AQN-3 is a carbohydrate-binding protein of the pig, Sus scrofa. Its site for the antibody Fv studied here combined strands bearing aromatic and aliphatic side chains with loops, one of them rich in glycine and exposed backbone.

Target sequence: AQNKGSDDCGGFLKNYSGWISYYKALTTNCVWTIEMKPGHKIILQILPLNLTCGKEYLEVRDQRAGPDNFLKVCGGTGFVYQSSHNVATVKYSRDSHHPASSFNVYFYGIPQGAKA

Starting Fv: VH: QVQLQESGPGLVKPSQTLSLTCSFSGFSLTDPTIGVGWIRQPSGKGLEWLAYIWFNDIKLYNPSLKSRLTISKDTSKNQVSLKITSVTAADTAVYFCARYIPNNFDYWGQGTLVTVSS VL: DIQMTQSTSSLSASVGDRVTITCRASQRIDKYLAWYQQKPGKAVKLLIYYADKLQSGVPSRFSGSGSGTDYTLTISSLQQEDFATYFCQQYHRTPLTFGQGTKLEIK

Predicted starting complex, target first:
Amino acid sequence: AQNKGSDDCGGFLKNYSGWISYYKALTTNCVWTIEMKPGHKIILQILPLNLTCGKEYLEVRDQRAGPDNFLKVCGGTGFVYQSSHNVATVKYSRDSHHPASSFNVYFYGIPQGAKA
Amino acid sequence: QVQLQESGPGLVKPSQTLSLTCSFSGFSLTDPTIGVGWIRQPSGKGLEWLAYIWFNDIKLYNPSLKSRLTISKDTSKNQVSLKITSVTAADTAVYFCARYIPNNFDYWGQGTLVTVSS
Amino acid sequence: DIQMTQSTSSLSASVGDRVTITCRASQRIDKYLAWYQQKPGKAVKLLIYYADKLQSGVPSRFSGSGSGTDYTLTISSLQQEDFATYFCQQYHRTPLTFGQGTKLEIK
């Protein structure tokens, strides 16, 4: 399903750009898979995070990268992640008893070889 | 090679709008990993963050000053501007612009002094 | 807002000394902390990010440590050019906030 803002946990996103915004998580793990057309890569702007470190995190992974090539964060005033290929995942995870926090991630595609 | 330079009016009267320009070279705001921010330092005091702006016009402001601040960019001119409305003596400071790589400010200008005085 | 406190405003030391500058946050910042060096007439310089990561081009005598709310900058063997004011800055939450600075003076 496409991302519809804060109502859905996870989904499969094929738009060239859009937002992942999450406000009301009943589920403790949510995964969004972003796919651009071949020959493109994905830029993710993770806006300032207000997650509780040790209890919840946001993880960004390049689907075709090795197991050690990912971003995992709980705070900070903004990050940019650039995928190596046309598919990336964004995962939100929290402890089962911890209330969900909101977050915002902007994504968009660019042709491979363009400067990040 | 990265350089930033502030320019401003030097002297501004109370209640007027202070306008500052940051001109930079060695990078471009077409790069999605980079932003530009403004920080000020009153004489003999600590640093205070004001705002930053990213390549796609996403902006963040210090909440204590948000109602008086406007940050903007001109990507083709490699410039970022800051306006502060309704200035008072408390706005007298050295104003710095700096390149924001979303975790921190890695290159700074040398600063420009702005004095608010009658 | 997260308040950053550098309890020492001025510190005297000699060339060759090991110097430690401390910084405390009013709440946990979980290593989202940077250290900067400010010298009169020169651009501010980033030294350390993420509490303990050395910025490219910064001499290895600089190091950072800490977690939670308590952080330190260490200069292992003070050099003449290290005379400056040092600021910590948290970037865990907006607004970005700075410590008031510690001025390092030659004894």

All structures and binding outcomes were predictions, with no affinity measurements behind them. Numbering is sequential along each chain; binder residues are marked VH or VL, and unmarked residues belong to the target.

At the outset, CDR-L1, CDR-L3 and CDR-H3 gathered around the target segment from Cys74 to Phe79. CDR-H1 lay against Ile43, Val80 and Tyr108, while CDR-H2 reached Trp19, Gln45 and Pro48.

The first round concerned VL His92Phe, and predicted binding improved. This CDR-L3 histidine had made a backbone-to-backbone hydrogen bond with Gly76. Phenylalanine preserved the bond and also settled against Cys53, Cys74 and Gly75, suggesting that a nonpolar ring suited the cysteine sulfurs and flat glycine backbone. The mutation entered the working design.

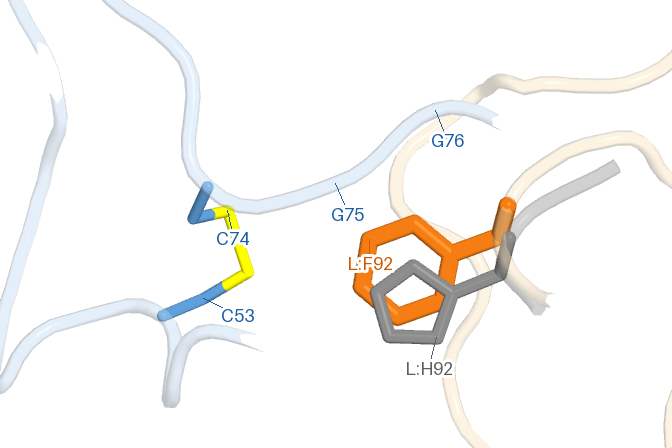
VL His92Phe beside Cys53, Cys74, Gly75 and Gly76, with the old side chain gray, the new one orange and target residues blue. These views use one predicted model apiece and draw its polar contacts as dashes; the text follows the consensus of the predictions, so the two can differ.

In round two, VH Pro32Tyr/Tyr52Trp/Asn56Tyr/Ile58Trp was expected to leave the complex about as stable as before. VH Tyr32 lay against Tyr106 and Tyr108 and bonded to Gln45 through its backbone, while VH Trp58 covered Trp19 and Leu47 as isoleucine had. However, VH Trp52 exchanged a hydrogen bond to Thr77 for contact with Pro48, and VH Tyr56 lost the asparagine's bond to Gln45. Gains and losses may have cancelled, and the set was not adopted.

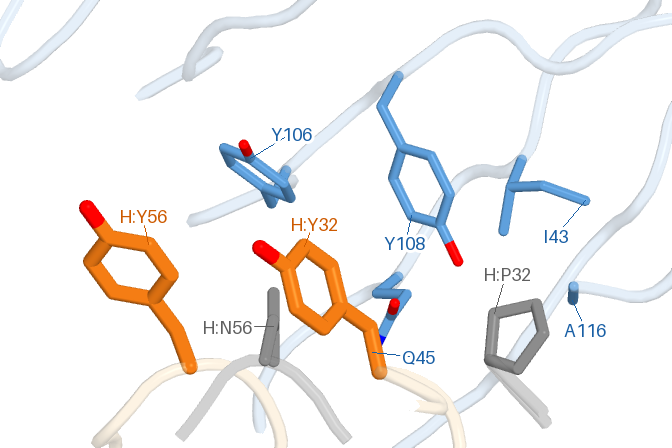
VH Pro32Tyr/Asn56Tyr with Ile43, Gln45, Tyr106 and Tyr108.

Round three combined VH Pro32Val/Phe55Glu with VL Asp30Val/Tyr32Thr. The predicted outcome was a large loss of affinity. Both original VH residues had touched Tyr108, while VL Asp30 had met Cys53 and VL Tyr32 had covered Gly75 and Gly76. The variant could not be placed reliably on the target, so its contacts were unknown. Removing aromatic surfaces and introducing a charge near Tyr108 were plausible costs, but no single mutation could be blamed. All were discarded.

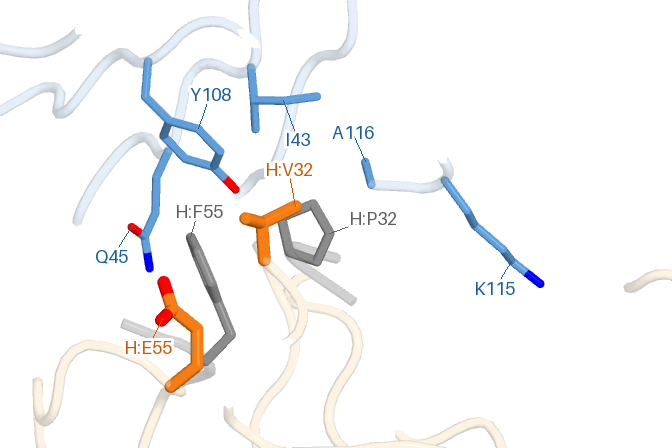
VH Pro32Val/Phe55Glu with Ile43, Gln45, Tyr108 and Ala116.

With VH Tyr100Asn, in round four, computed binding worsened. The CDR-H3 tyrosine had hydrogen-bonded to the Thr77 side chain and the backbone of Thr77 and Gly78. Asparagine, although polar, made no lasting contact, probably because it was too short. Tyrosine stayed.

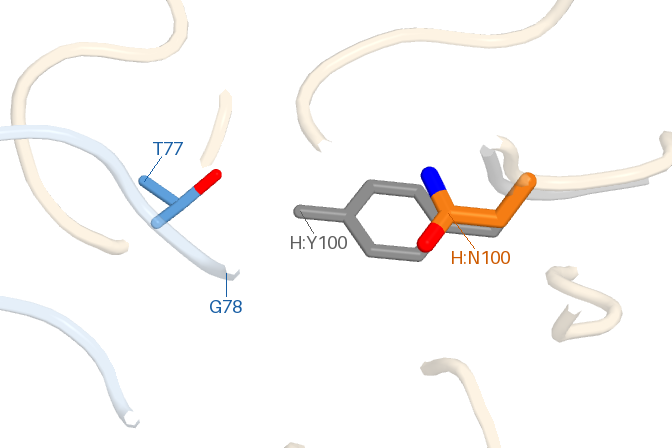
VH Tyr100Asn with Thr77 and Gly78.

Round five's VL Phe92Ser was expected to weaken the complex. Serine kept the backbone bond to Gly76 but gave up the packing against Cys53, Cys74 and Gly75. This supported the inference that the ring itself contributed, and phenylalanine was retained.

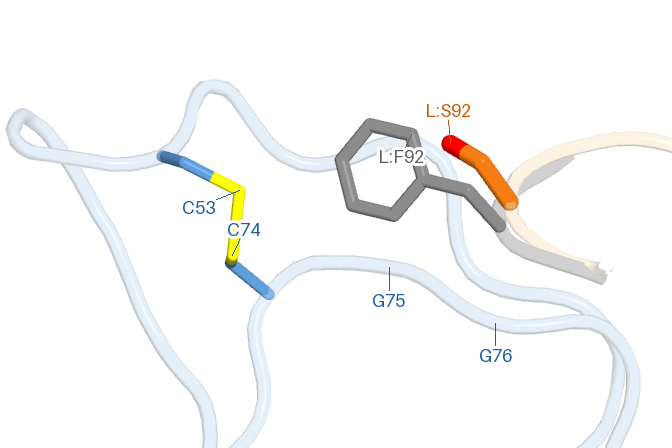
VL Phe92Ser with Cys53, Cys74, Gly75 and Gly76.

Round six brought VH Ile58His, with a slight predicted loss of affinity. Isoleucine had spanned Trp19 and Leu47 from CDR-H2, whereas histidine touched only Leu47. The more polar side chain seemed a poorer match for this hydrophobic patch and was set aside.

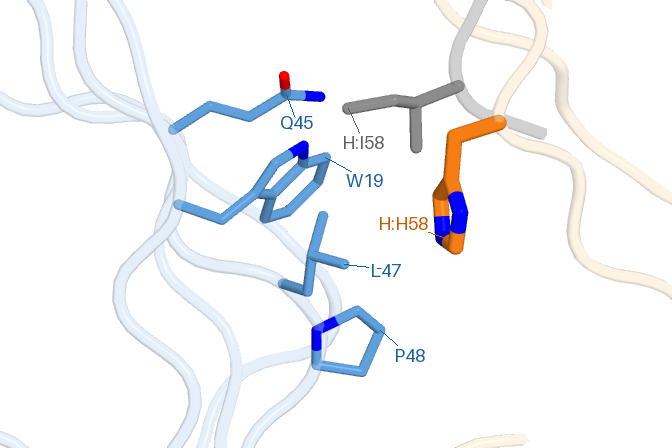
VH Ile58His with Trp19, Gln45, Leu47 and Pro48.

The seventh round concerned VH Asn56Ser, and modelled binding held. Serine hydrogen-bonded to Gln45 as asparagine had, so either small polar residue apparently served this CDR-H2 position. The working design kept asparagine.

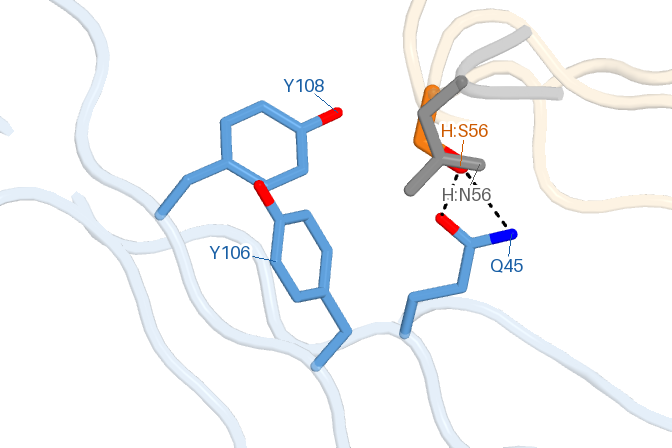
VH Asn56Ser with Gln45, Tyr106 and Tyr108.

In round eight, VH Pro32Phe was expected to leave affinity essentially unchanged. The CDR-H1 proline had touched Ile43, Tyr108 and Ala116; phenylalanine touched Tyr108 and Ile110. The larger residue seemed to relocate the packing without improving it, and was not kept.

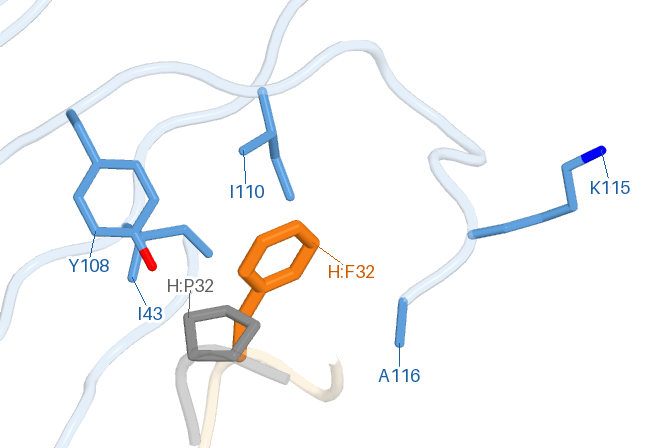
VH Pro32Phe with Ile43, Tyr108, Ile110 and Ala116.

Round nine introduced VH Leu60Ile, and the prediction was a gain of affinity. Both isomers rested on Pro48, so the local contacts did not explain the result. Branching closer to the backbone may have adjusted the fit, and elsewhere VL Arg93 acquired a hydrogen bond to the Cys74 backbone. The mutation was carried forward.

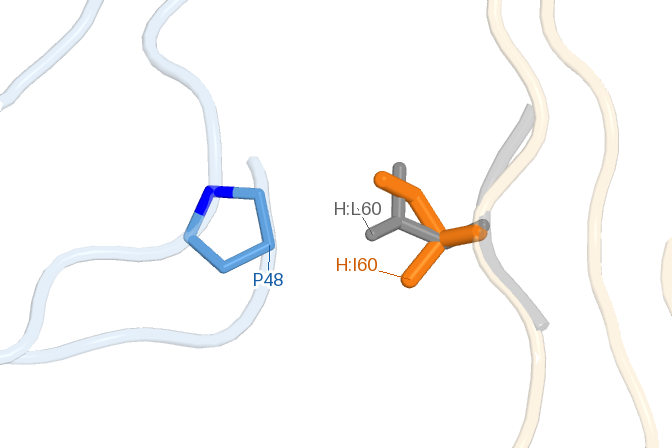
VH Leu60Ile with Pro48.

With VH Thr33Phe, in round ten, computed binding stayed about level. Threonine had touched Val80, and the ring extended this CDR-H1 contact to Gln82 and Ala116. Meanwhile VH Tyr100 lost its bond to the Thr77 side chain and VL Arg93 its bond to Cys74, perhaps offsetting the added packing. The working design was unchanged.

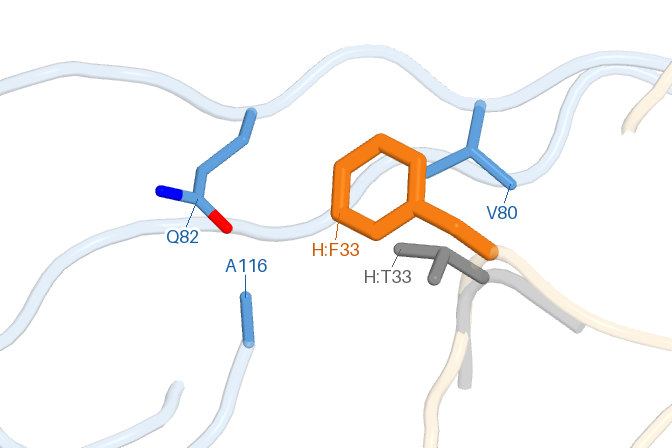
VH Thr33Phe with Val80, Gln82 and Ala116.

Round eleven's VL Asp30Trp was expected to make little difference to the complex's stability. Aspartate had only grazed Cys53 and Cys74, whereas tryptophan leaned on Cys53. Hydrogen bonds from CDR-H3 to Gly78 were lost, possibly cancelling any benefit, and aspartate remained.

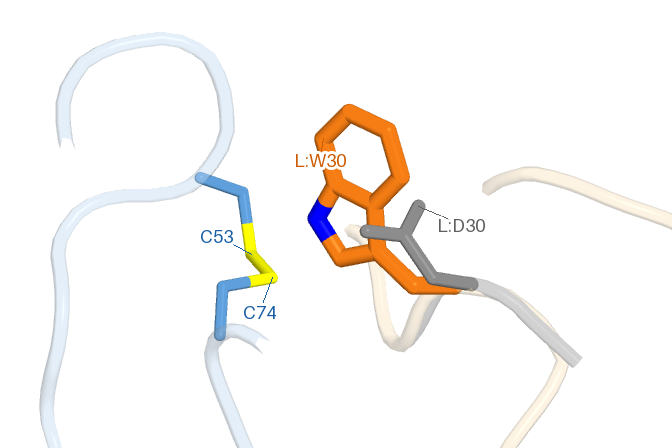
VL Asp30Trp with Cys53 and Cys74.

Round twelve joined VH Thr33Phe/Asn103Gln with VL Thr94Ile/Leu96Ile. The predicted outcome was higher affinity. VH Phe33 added Gln82 to its Val80 contact. VH Gln103 kept the contact with Phe79 and the bond to the Thr77 backbone, and gained packing on Gly76, but lacked the asparagine's bonds to Gly78 and the Thr77 side chain. VL Ile94 still met Pro48 and Thr77, and VL Ile96 still met Thr77. A better nonpolar fit around the loop was one possible explanation. Since VH Thr33Phe alone had been neutral, the gain presumably required at least one of its companions. All four entered the working design.

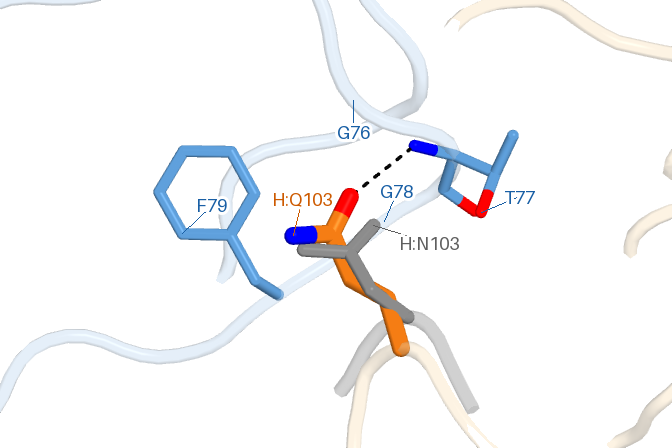
VH Asn103Gln with Gly76, Thr77, Gly78 and Phe79.

The thirteenth round concerned VL Asp30Asn, and predicted binding held. Like aspartate, asparagine merely brushed Cys53 and Cys74, suggesting that charge mattered little at this edge of the interface. It was not adopted.

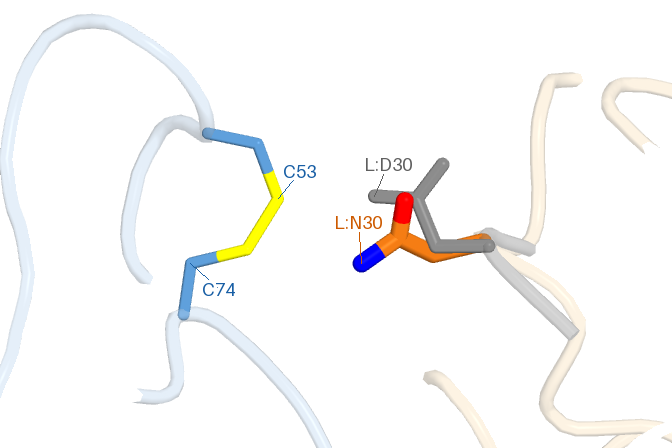
VL Asp30Asn with Cys53 and Cys74.

In round fourteen, VH Pro32Tyr with VL Tyr32Thr/Phe92Met/Ile94Ser was expected to leave binding much as it was. VH Tyr32 exchanged Ile43 for Tyr108, Ile110, Lys115 and Ala116. VL Thr32 lost touch with the glycines, VL Met92 kept only the backbone bond to Gly76, and VL Ser94 retained Pro48 but not Thr77. New VH contacts may have compensated for the VL losses. The set was not kept, although it showed that VL Tyr32Thr, also present in round three, could be tolerated in another setting.

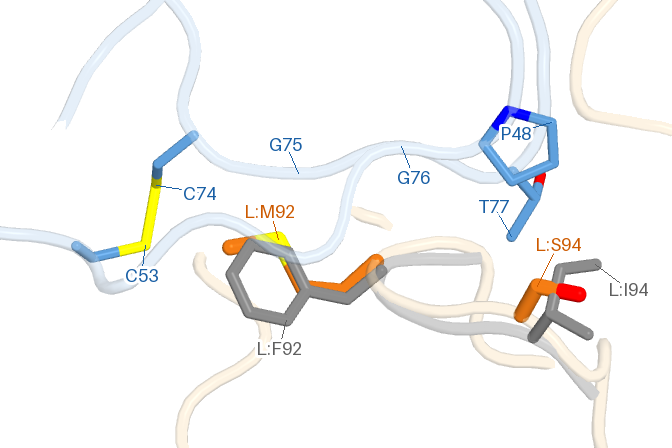
VL Phe92Met/Ile94Ser with Pro48, Cys53 and Cys74 through Thr77.

The best design overall came from round twelve and was predicted to bind far better than the starting Fv. It carried VH Thr33Phe/Leu60Ile/Asn103Gln and VL His92Phe/Thr94Ile/Leu96Ile.

Final Fv: VH: QVQLQESGPGLVKPSQTLSLTCSFSGFSLTDPFIGVGWIRQPSGKGLEWLAYIWFNDIKIYNPSLKSRLTISKDTSKNQVSLKITSVTAADTAVYFCARYIPQNFDYWGQGTLVTVSS VL: DIQMTQSTSSLSASVGDRVTITCRASQRIDKYLAWYQQKPGKAVKLLIYYADKLQSGVPSRFSGSGSGTDYTLTISSLQQEDFATYFCQQYFRIPITFGQGTKLEIK

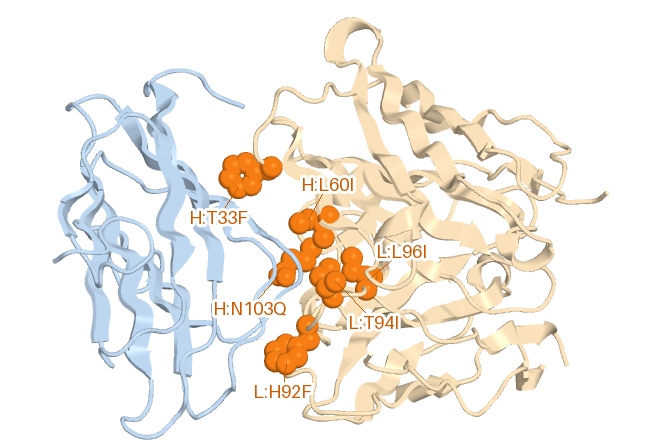
The whole final complex, with the target pale blue, the binder pale orange and side chains that differ from the start as orange spheres.

The predictions favored a binder that hydrogen-bonded to the target's backbone from Gly76 to Gly78 and surrounded it with nonpolar packing. That meant the reach of tyrosine at VH 100, backbone bonds from VL 91 and VL 92, and phenylalanine at VL 92 over the cysteines. Isoleucine was preferred at VH 58 against Trp19 and Leu47, and at VH 60 against Pro48, while a small polar residue sufficed at VH 56. VH Phe33, VH Gln103, VL Ile94 and VL Ile96 were favored as a group.

Added bulk alone at VH 32 or VL 30 brought no predicted benefit. The changes to avoid were short polar residues at VH 100 or VL 92, more mildly histidine at VH 58, and above all the combination of VH Pro32Val/Phe55Glu with VL Asp30Val/Tyr32Thr.